Biochemist: The target is methylated-DNA--protein-cysteine methyltransferase.

Target sequence: MTNFSKKVLELTKQIPKGKITTYRQLAAAAGNPKACRAVGGTLNKNKHPIVIPCHRVIKSTGEVGGYSGGTVKKVALLKKEGIPIKNSKIVNLKHYLHEFKC

Starting binder sequence: SINMADVMAFLVDEMNKRGISRKKYERAMVALLENAETEEDMVRILSASPTAREFLRIAVPILRQSPKYQEAARVFERVARRVGVNQ

A model of the two together, with the target as the first chain:
Amino acid sequence: MTNFSKKVLELTKQIPKGKITTYRQLAAAAGNPKACRAVGGTLNKNKHPIVIPCHRVIKSTGEVGGYSGGTVKKVALLKKEGIPIKNSKIVNLKHYLHEFKC
Amino acid sequence: SINMADVMAFLVDEMNKRGISRKKYERAMVALLENAETEEDMVRILSASPTAREFLRIAVPILRQSPKYQEAARVFERVARRVGVNQ
């Protein structure tokens, strides 16, 4: 596993219940702002989805996006955590964004 | 009352174990998660298409077989009767 992939998983682990991030923000925080697809690949290969909350990573458009457990389960997990979703988009996205420290 | 997010997550896992395609029923399940606050909401959502009605035929037996989800099973059974699905 690459240093970038390790950083992606470490940062994802920091996202608290009730907060989210985007693939773009996570890529930037992990040191490569152009590597959004690599972030998605790293999260999709993750064998520990309970410990590392991959469901909290969404598209910058506000769309929920893909998840290894499927769309229903991703929406279910986010709703359970108090994240409002309508038409597969996060309502009031900016309110729920987690801020990574530089 | 039932927790729709818990029920849907459970049903996803059970459908996977049984080899039932989640993709076919995804729209109905997401609609329940996003929009169902009352039993009347469930009736409206699940009466909207043949696929949503078929989801009820899958969901009711699964819930009835689980000791943890007996309240959910009763709610889904009432909805099934109201939309004309006998399971």

Structural biologist: Every verdict on binding is a prediction from a modeled interface, so structures and outcomes alike are computed, not measured.

Biochemist: The first step changes the binder from E to D at position 39. What happens?

Structural biologist: E39, in helix 3, has no stable contact with the target. The edit is predicted to leave binding about the same, so the starting design stays. D39 makes no stable contact either and keeps the negative charge.

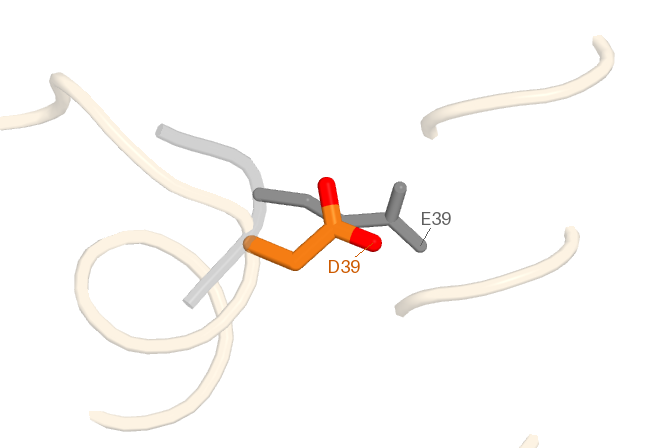
E to D at binder position 39, with the old side chain gray and the new one orange; target residues, blue in close-ups, are too distant to appear here. The close-ups each come from a single predicted structure, whose polar contacts are dashed; some don't hold up in repeat predictions, and the text doesn't count them.

Biochemist: What about A to D at position 5?

Structural biologist: A5, in helix 1, rests against the target's A76 and K80. Aspartate is predicted to impair binding severely and is dropped. No reliable bound arrangement emerges, but a charged group probably fits poorly where a methyl group sat snugly.

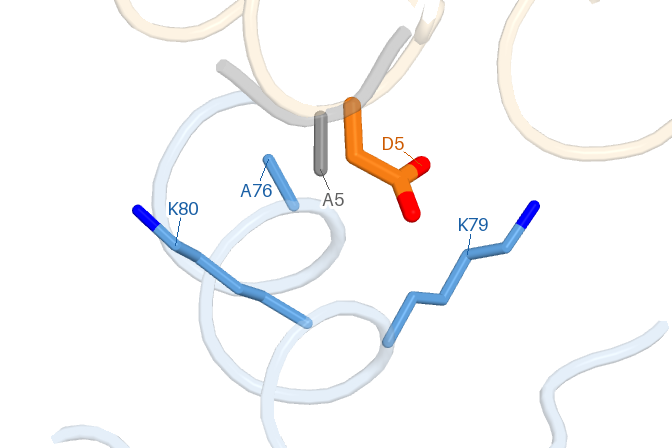
A to D at binder position 5, with target residues A76, K79 and K80.

Biochemist: And R to V at position 22?

Structural biologist: R22 lies in a loop and only grazes the target's G69. This edit is predicted to improve binding and gives the best design so far. V22 brushes the target's V72. A compact nonpolar group may suit that neighbor better than a long charged one, though so light a contact explains little.

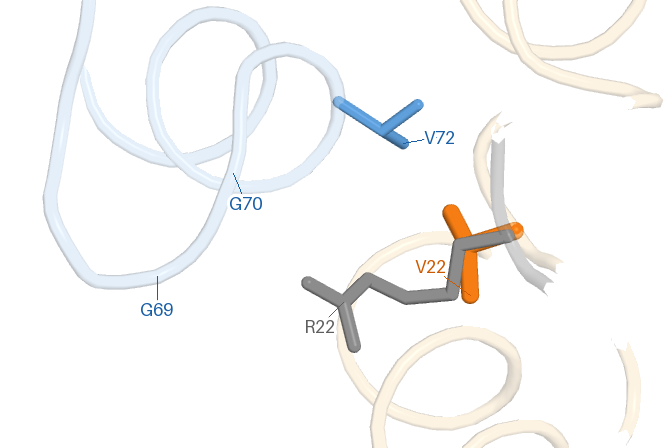
R to V at binder position 22, with target residues G69, G70 and V72.

Biochemist: With V22 in place, how does E to Q at position 34 fare?

Structural biologist: E34, in helix 2, lies against the target's I85 and K86 and hydrogen bonds to the backbone of N87 and S88 in the same loop. Glutamine is predicted to impair binding, so E34 stays. Q34 keeps only the bond to N87, and the binder's N35 loses its hydrogen bond to K86. A charged carboxylate probably holds this backbone better than a neutral amide does.

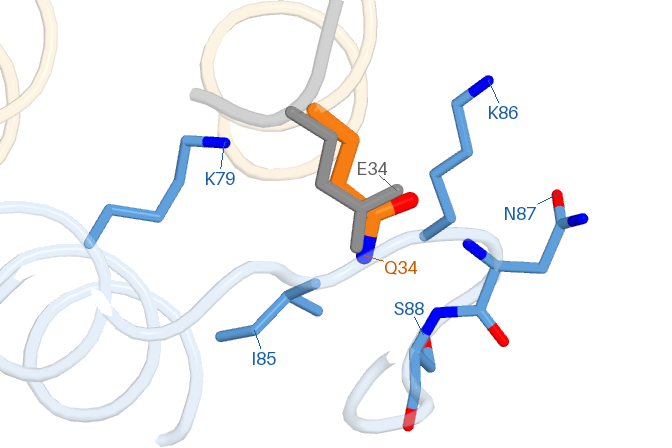
E to Q at binder position 34, with target residues I85, K86, N87 and S88.

Biochemist: What does V to L at position 22 do?

Structural biologist: V22 is in light contact with the target's V72. The edit is predicted to impair binding, and valine is retained. L22 has no consistent target contact, which suggests that shape matters here as well as nonpolar character.

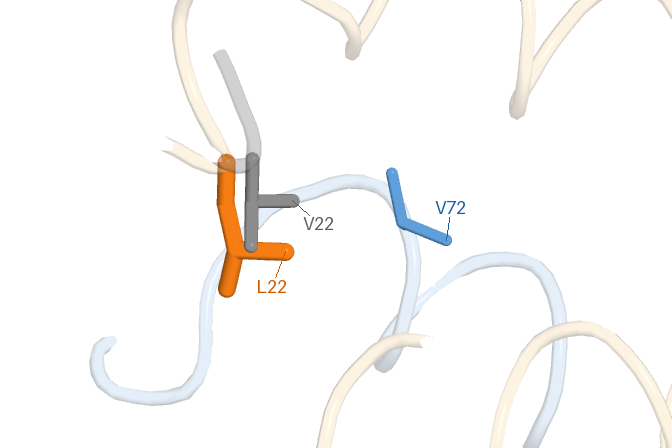
V to L at binder position 22, with target residue V72.

Biochemist: And L to F at position 46?

Structural biologist: L46 belongs to helix 3 and has no regular partner on the target. Predicted binding is essentially unchanged, so the edit is not kept. F46 finds no partner either, which probably explains the indifference.

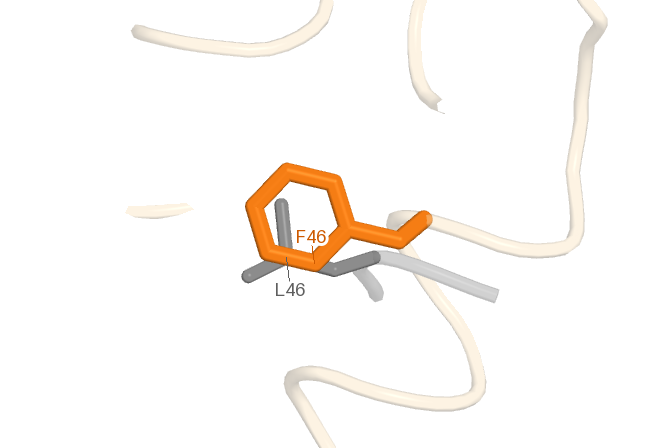
L to F at binder position 46, with no target residue near enough to draw.

Biochemist: The next step is E to D at position 34. What follows?

Structural biologist: E34 touches the target's I85 and K86 and bonds to its backbone at N87 and S88. Aspartate is predicted to impair binding and is set aside. D34 keeps those bonds but lies against K86 and N87, no longer I85. Since the charge is the same, glutamate's extra reach seems to matter.

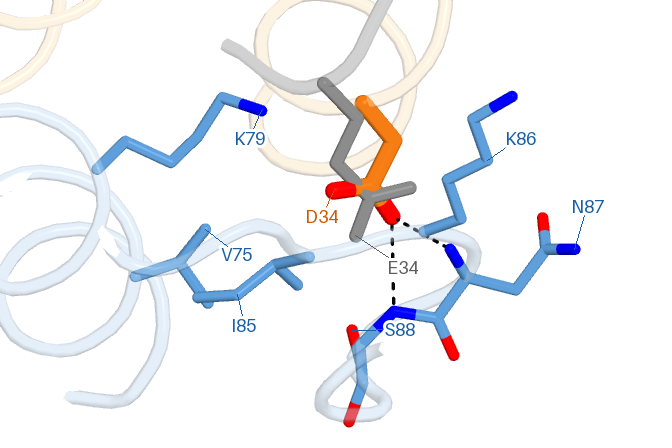
E to D at binder position 34, with target residues I85, K86, N87 and S88.

Biochemist: How about E to Y at position 34?

Structural biologist: This replaces the same glutamate, with its contacts along the target loop from I85 to S88. It is predicted to impair binding greatly, so E34 remains. There is no dependable model of the complex, but a rigid, uncharged ring presumably cannot reproduce the carboxylate's hydrogen bonding.

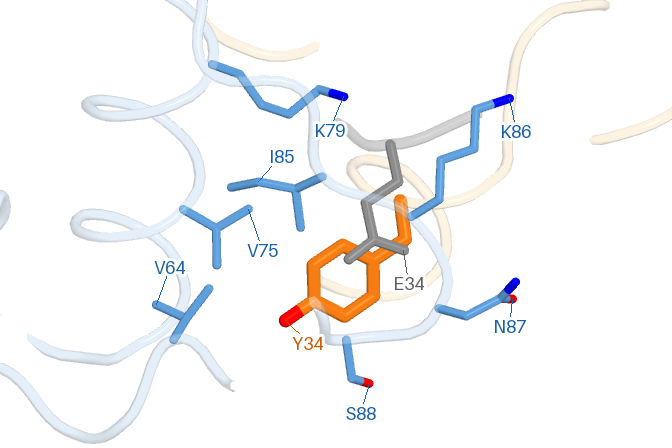
E to Y at binder position 34, with target residues including K79 and I85 through S88.

Biochemist: And L to P at position 33?

Structural biologist: L33, in helix 2, nestles against V72, V75 and A76 on a target helix. Proline is predicted to impair binding sharply and is discarded. The binder cannot be placed with confidence. Proline lacks the backbone NH that a helix uses, so it may distort helix 2 as well as remove nonpolar contact.

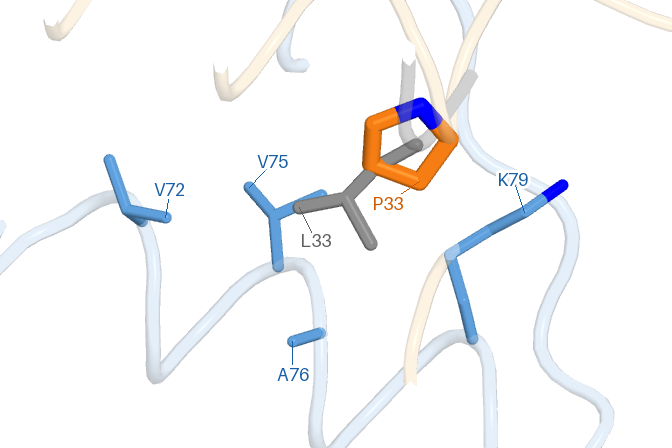
L to P at binder position 33, with target residues V72, V75, A76 and K79.

Biochemist: What about L to W at position 33?

Structural biologist: Again the starting point is leucine against the target's V72, V75 and A76. Tryptophan is also predicted to impair binding severely, so L33 stays. Its contacts are uncertain because no trustworthy complex emerges, but the double ring is probably too bulky for this patch.

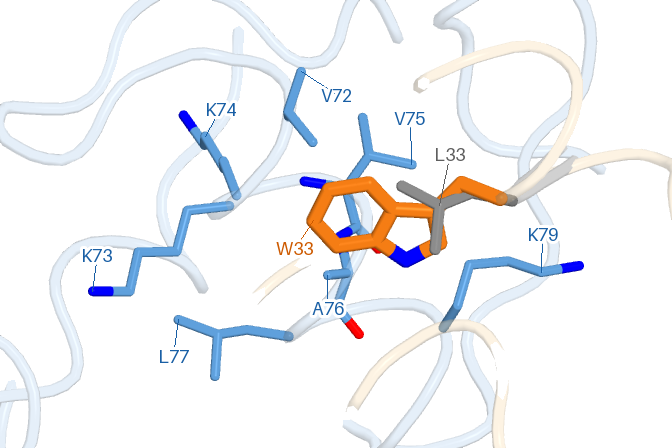
L to W at binder position 33, laid onto the earlier design's pose, with target residues including V72, V75 and A76.

Biochemist: What comes of V to L at position 30?

Structural biologist: V30, in helix 2, contacts only the target's V72. Leucine is predicted to improve binding and joins V22 in the best design so far. L30 spans the target's T71, V72 and V75, and the binder's L33 gains contact with K79 on that helix. The wider nonpolar coverage seems to outweigh the contacts lost between binder E26 and target T71, and between binder E34 and target I85.

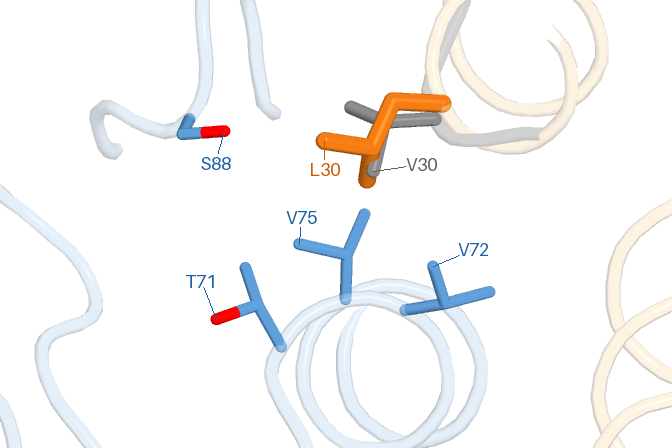
V to L at binder position 30, with target residues T71, V72, V75 and S88.

Biochemist: On that design, what does E to S at position 34 do?

Structural biologist: Here E34 rests on the target's K86 and N87, still bonding to the backbone of N87 and S88. The edit is predicted to impair binding and is not carried forward. S34 only skims N87, probably because it is too short to make those hydrogen bonds.

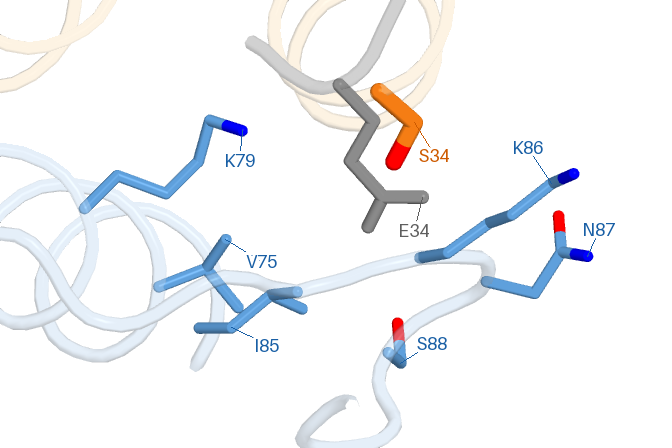
E to S at binder position 34, with target residues I85, K86, N87 and S88.

Biochemist: And A to L at position 9?

Structural biologist: A9, in helix 1, just reaches the target's A76. This step is predicted to improve binding, so the best design so far now carries L9, V22 and L30. L9 settles against the target's K73, A76 and L77, likely filling space that alanine leaves open. Binder E34 also regains target I85. In exchange, the binder's V12 and D13 lose, respectively, a contact and a salt bridge with target K73, and binder L33 no longer packs against target K79.

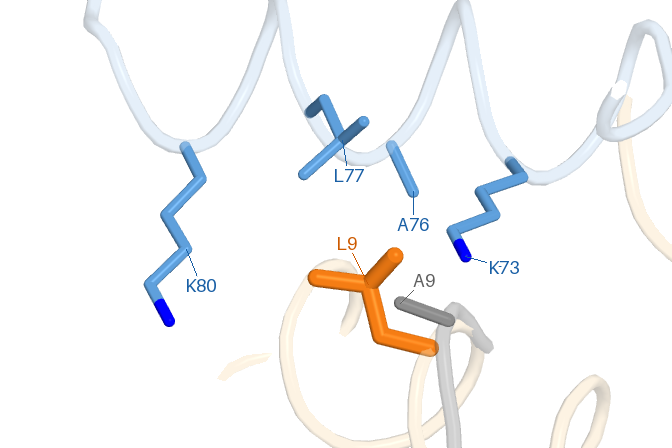
A to L at binder position 9, with target residues K73, A76, L77 and K80.

Biochemist: How does E to D at position 39 fare in this background?

Structural biologist: E39 still lacks a lasting target contact. The edit is predicted to make no appreciable difference to binding and is left out. D39 lacks one too, consistent with a position outside the interface.

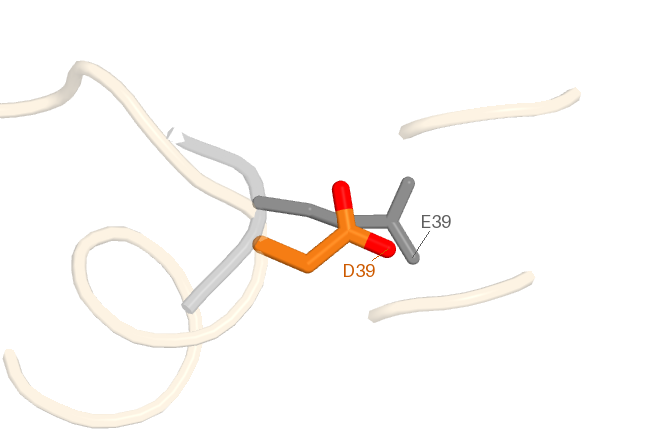
E to D at binder position 39, with no target residue close enough to show.

Biochemist: What about E to W at position 34?

Structural biologist: E34 now touches the target's I85, K86 and N87 and bonds to the backbone of N87 and S88. Tryptophan is predicted to impair binding, so glutamate stays. W34 lies against I85, N87 and S88 without those bonds. Binder E37 gains a salt bridge to target K86, and binder L33 a contact with target K79, but these apparently do not compensate. The contacts do not explain why tyrosine costs more in the earlier background.

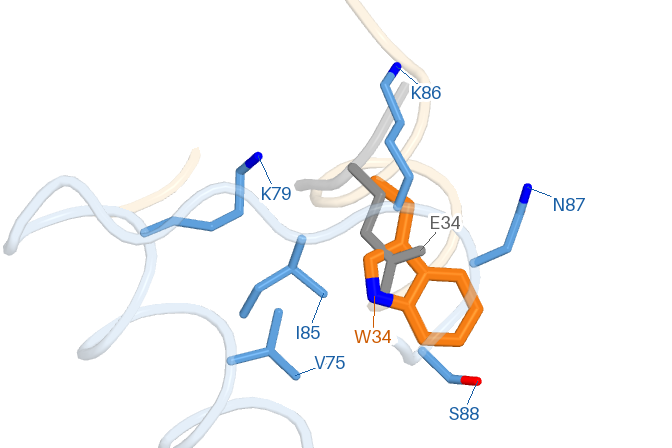
E to W at binder position 34, with target residues K79 and I85 through S88.

Biochemist: And E to M at position 34?

Structural biologist: Glutamate starts with the same contacts and backbone bonds along the target loop. Methionine is likewise predicted to impair binding and is dropped. M34 touches the target's I85, N87 and S88, and binder L33 picks up target K79, but the hydrogen bonds to the loop are gone. Even a flexible nonpolar chain seems unable to replace them.

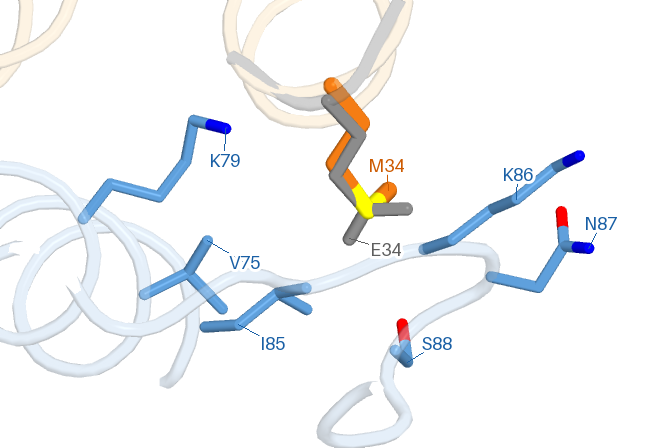
E to M at binder position 34, with target residues K79 and I85 through S88.

Biochemist: What happens with M to I at position 29?

Structural biologist: M29, in helix 2, leans on the target's V72. The edit is predicted to impair binding, so methionine is retained. I29 still touches V72, but the binder's L30 loses the target's T71. Isoleucine branches close to the backbone and may shift how this helix sits.

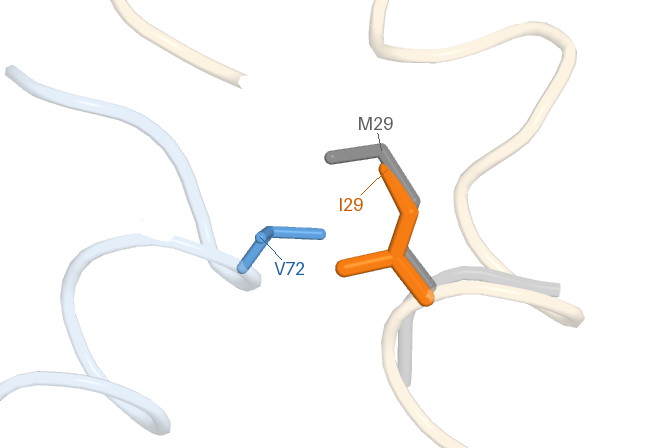
M to I at binder position 29, with target residue V72.

Biochemist: And L to Y at position 30?

Structural biologist: L30 covers the target's T71, V72 and V75. Tyrosine is predicted to impair binding greatly and is not kept. Y30 retains T71 and V75 but trades V72 for the target's S88, hydrogen bonding to its backbone and side chain. Binder A5 loses target K80, and binder V22 loses target V72. The large ring may push the binder out of position, at a cost the new bonds cannot repay.

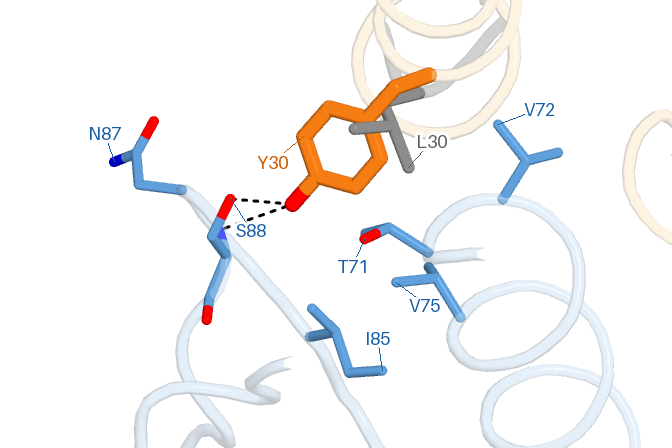
L to Y at binder position 30, with target residues T71, V72, V75 and S88.

Biochemist: Which design is best overall?

Structural biologist: The one combining A to L at position 9, R to V at position 22 and V to L at position 30. Together these edits are predicted to improve binding greatly over the start, and the interface is modeled with confidence.

Final sequence: SINMADVMLFLVDEMNKRGISVKKYERAMLALLENAETEEDMVRILSASPTAREFLRIAVPILRQSPKYQEAARVFERVARRVGVNQ

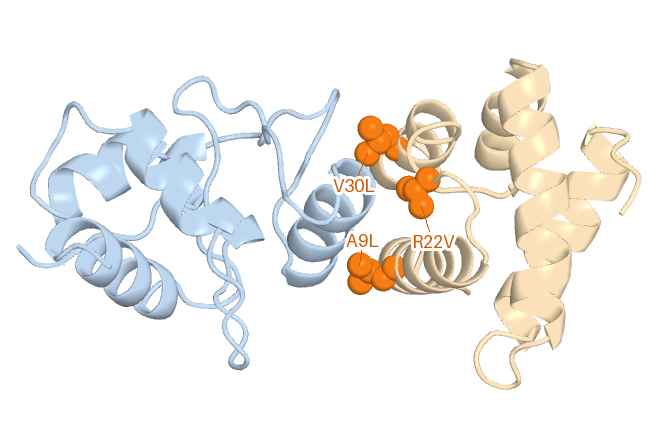
The whole final complex, with the target pale blue, the binder pale orange and the side chains that differ from the start as orange spheres.

Biochemist: So what does this target want from a binder?

Structural biologist: The predictions favor well-fitted nonpolar side chains along the target's helical stretch from T71 to K80. Binder leucines suit it at position 9, against K73, A76 and L77; at position 30, against T71, V72 and V75; and at position 33, against V75 and A76. Around the target's V72, the binder does better with valine at position 22 and methionine at position 29, while position 5 favors alanine over aspartate. Binder V12 and E26 also touch V72, and binder D6 forms a salt bridge with target K80, though no edit tests these.

At the target loop from I85 to S88, the predictions favor glutamate at binder position 34 over every replacement tried, probably because it has both the carboxylate and the reach to engage the backbone. They argue against proline or tryptophan at position 33, tyrosine at position 30 or 34, and aspartate at position 5. The conservative edits at positions 39 and 46, away from the target, offer no predicted gain.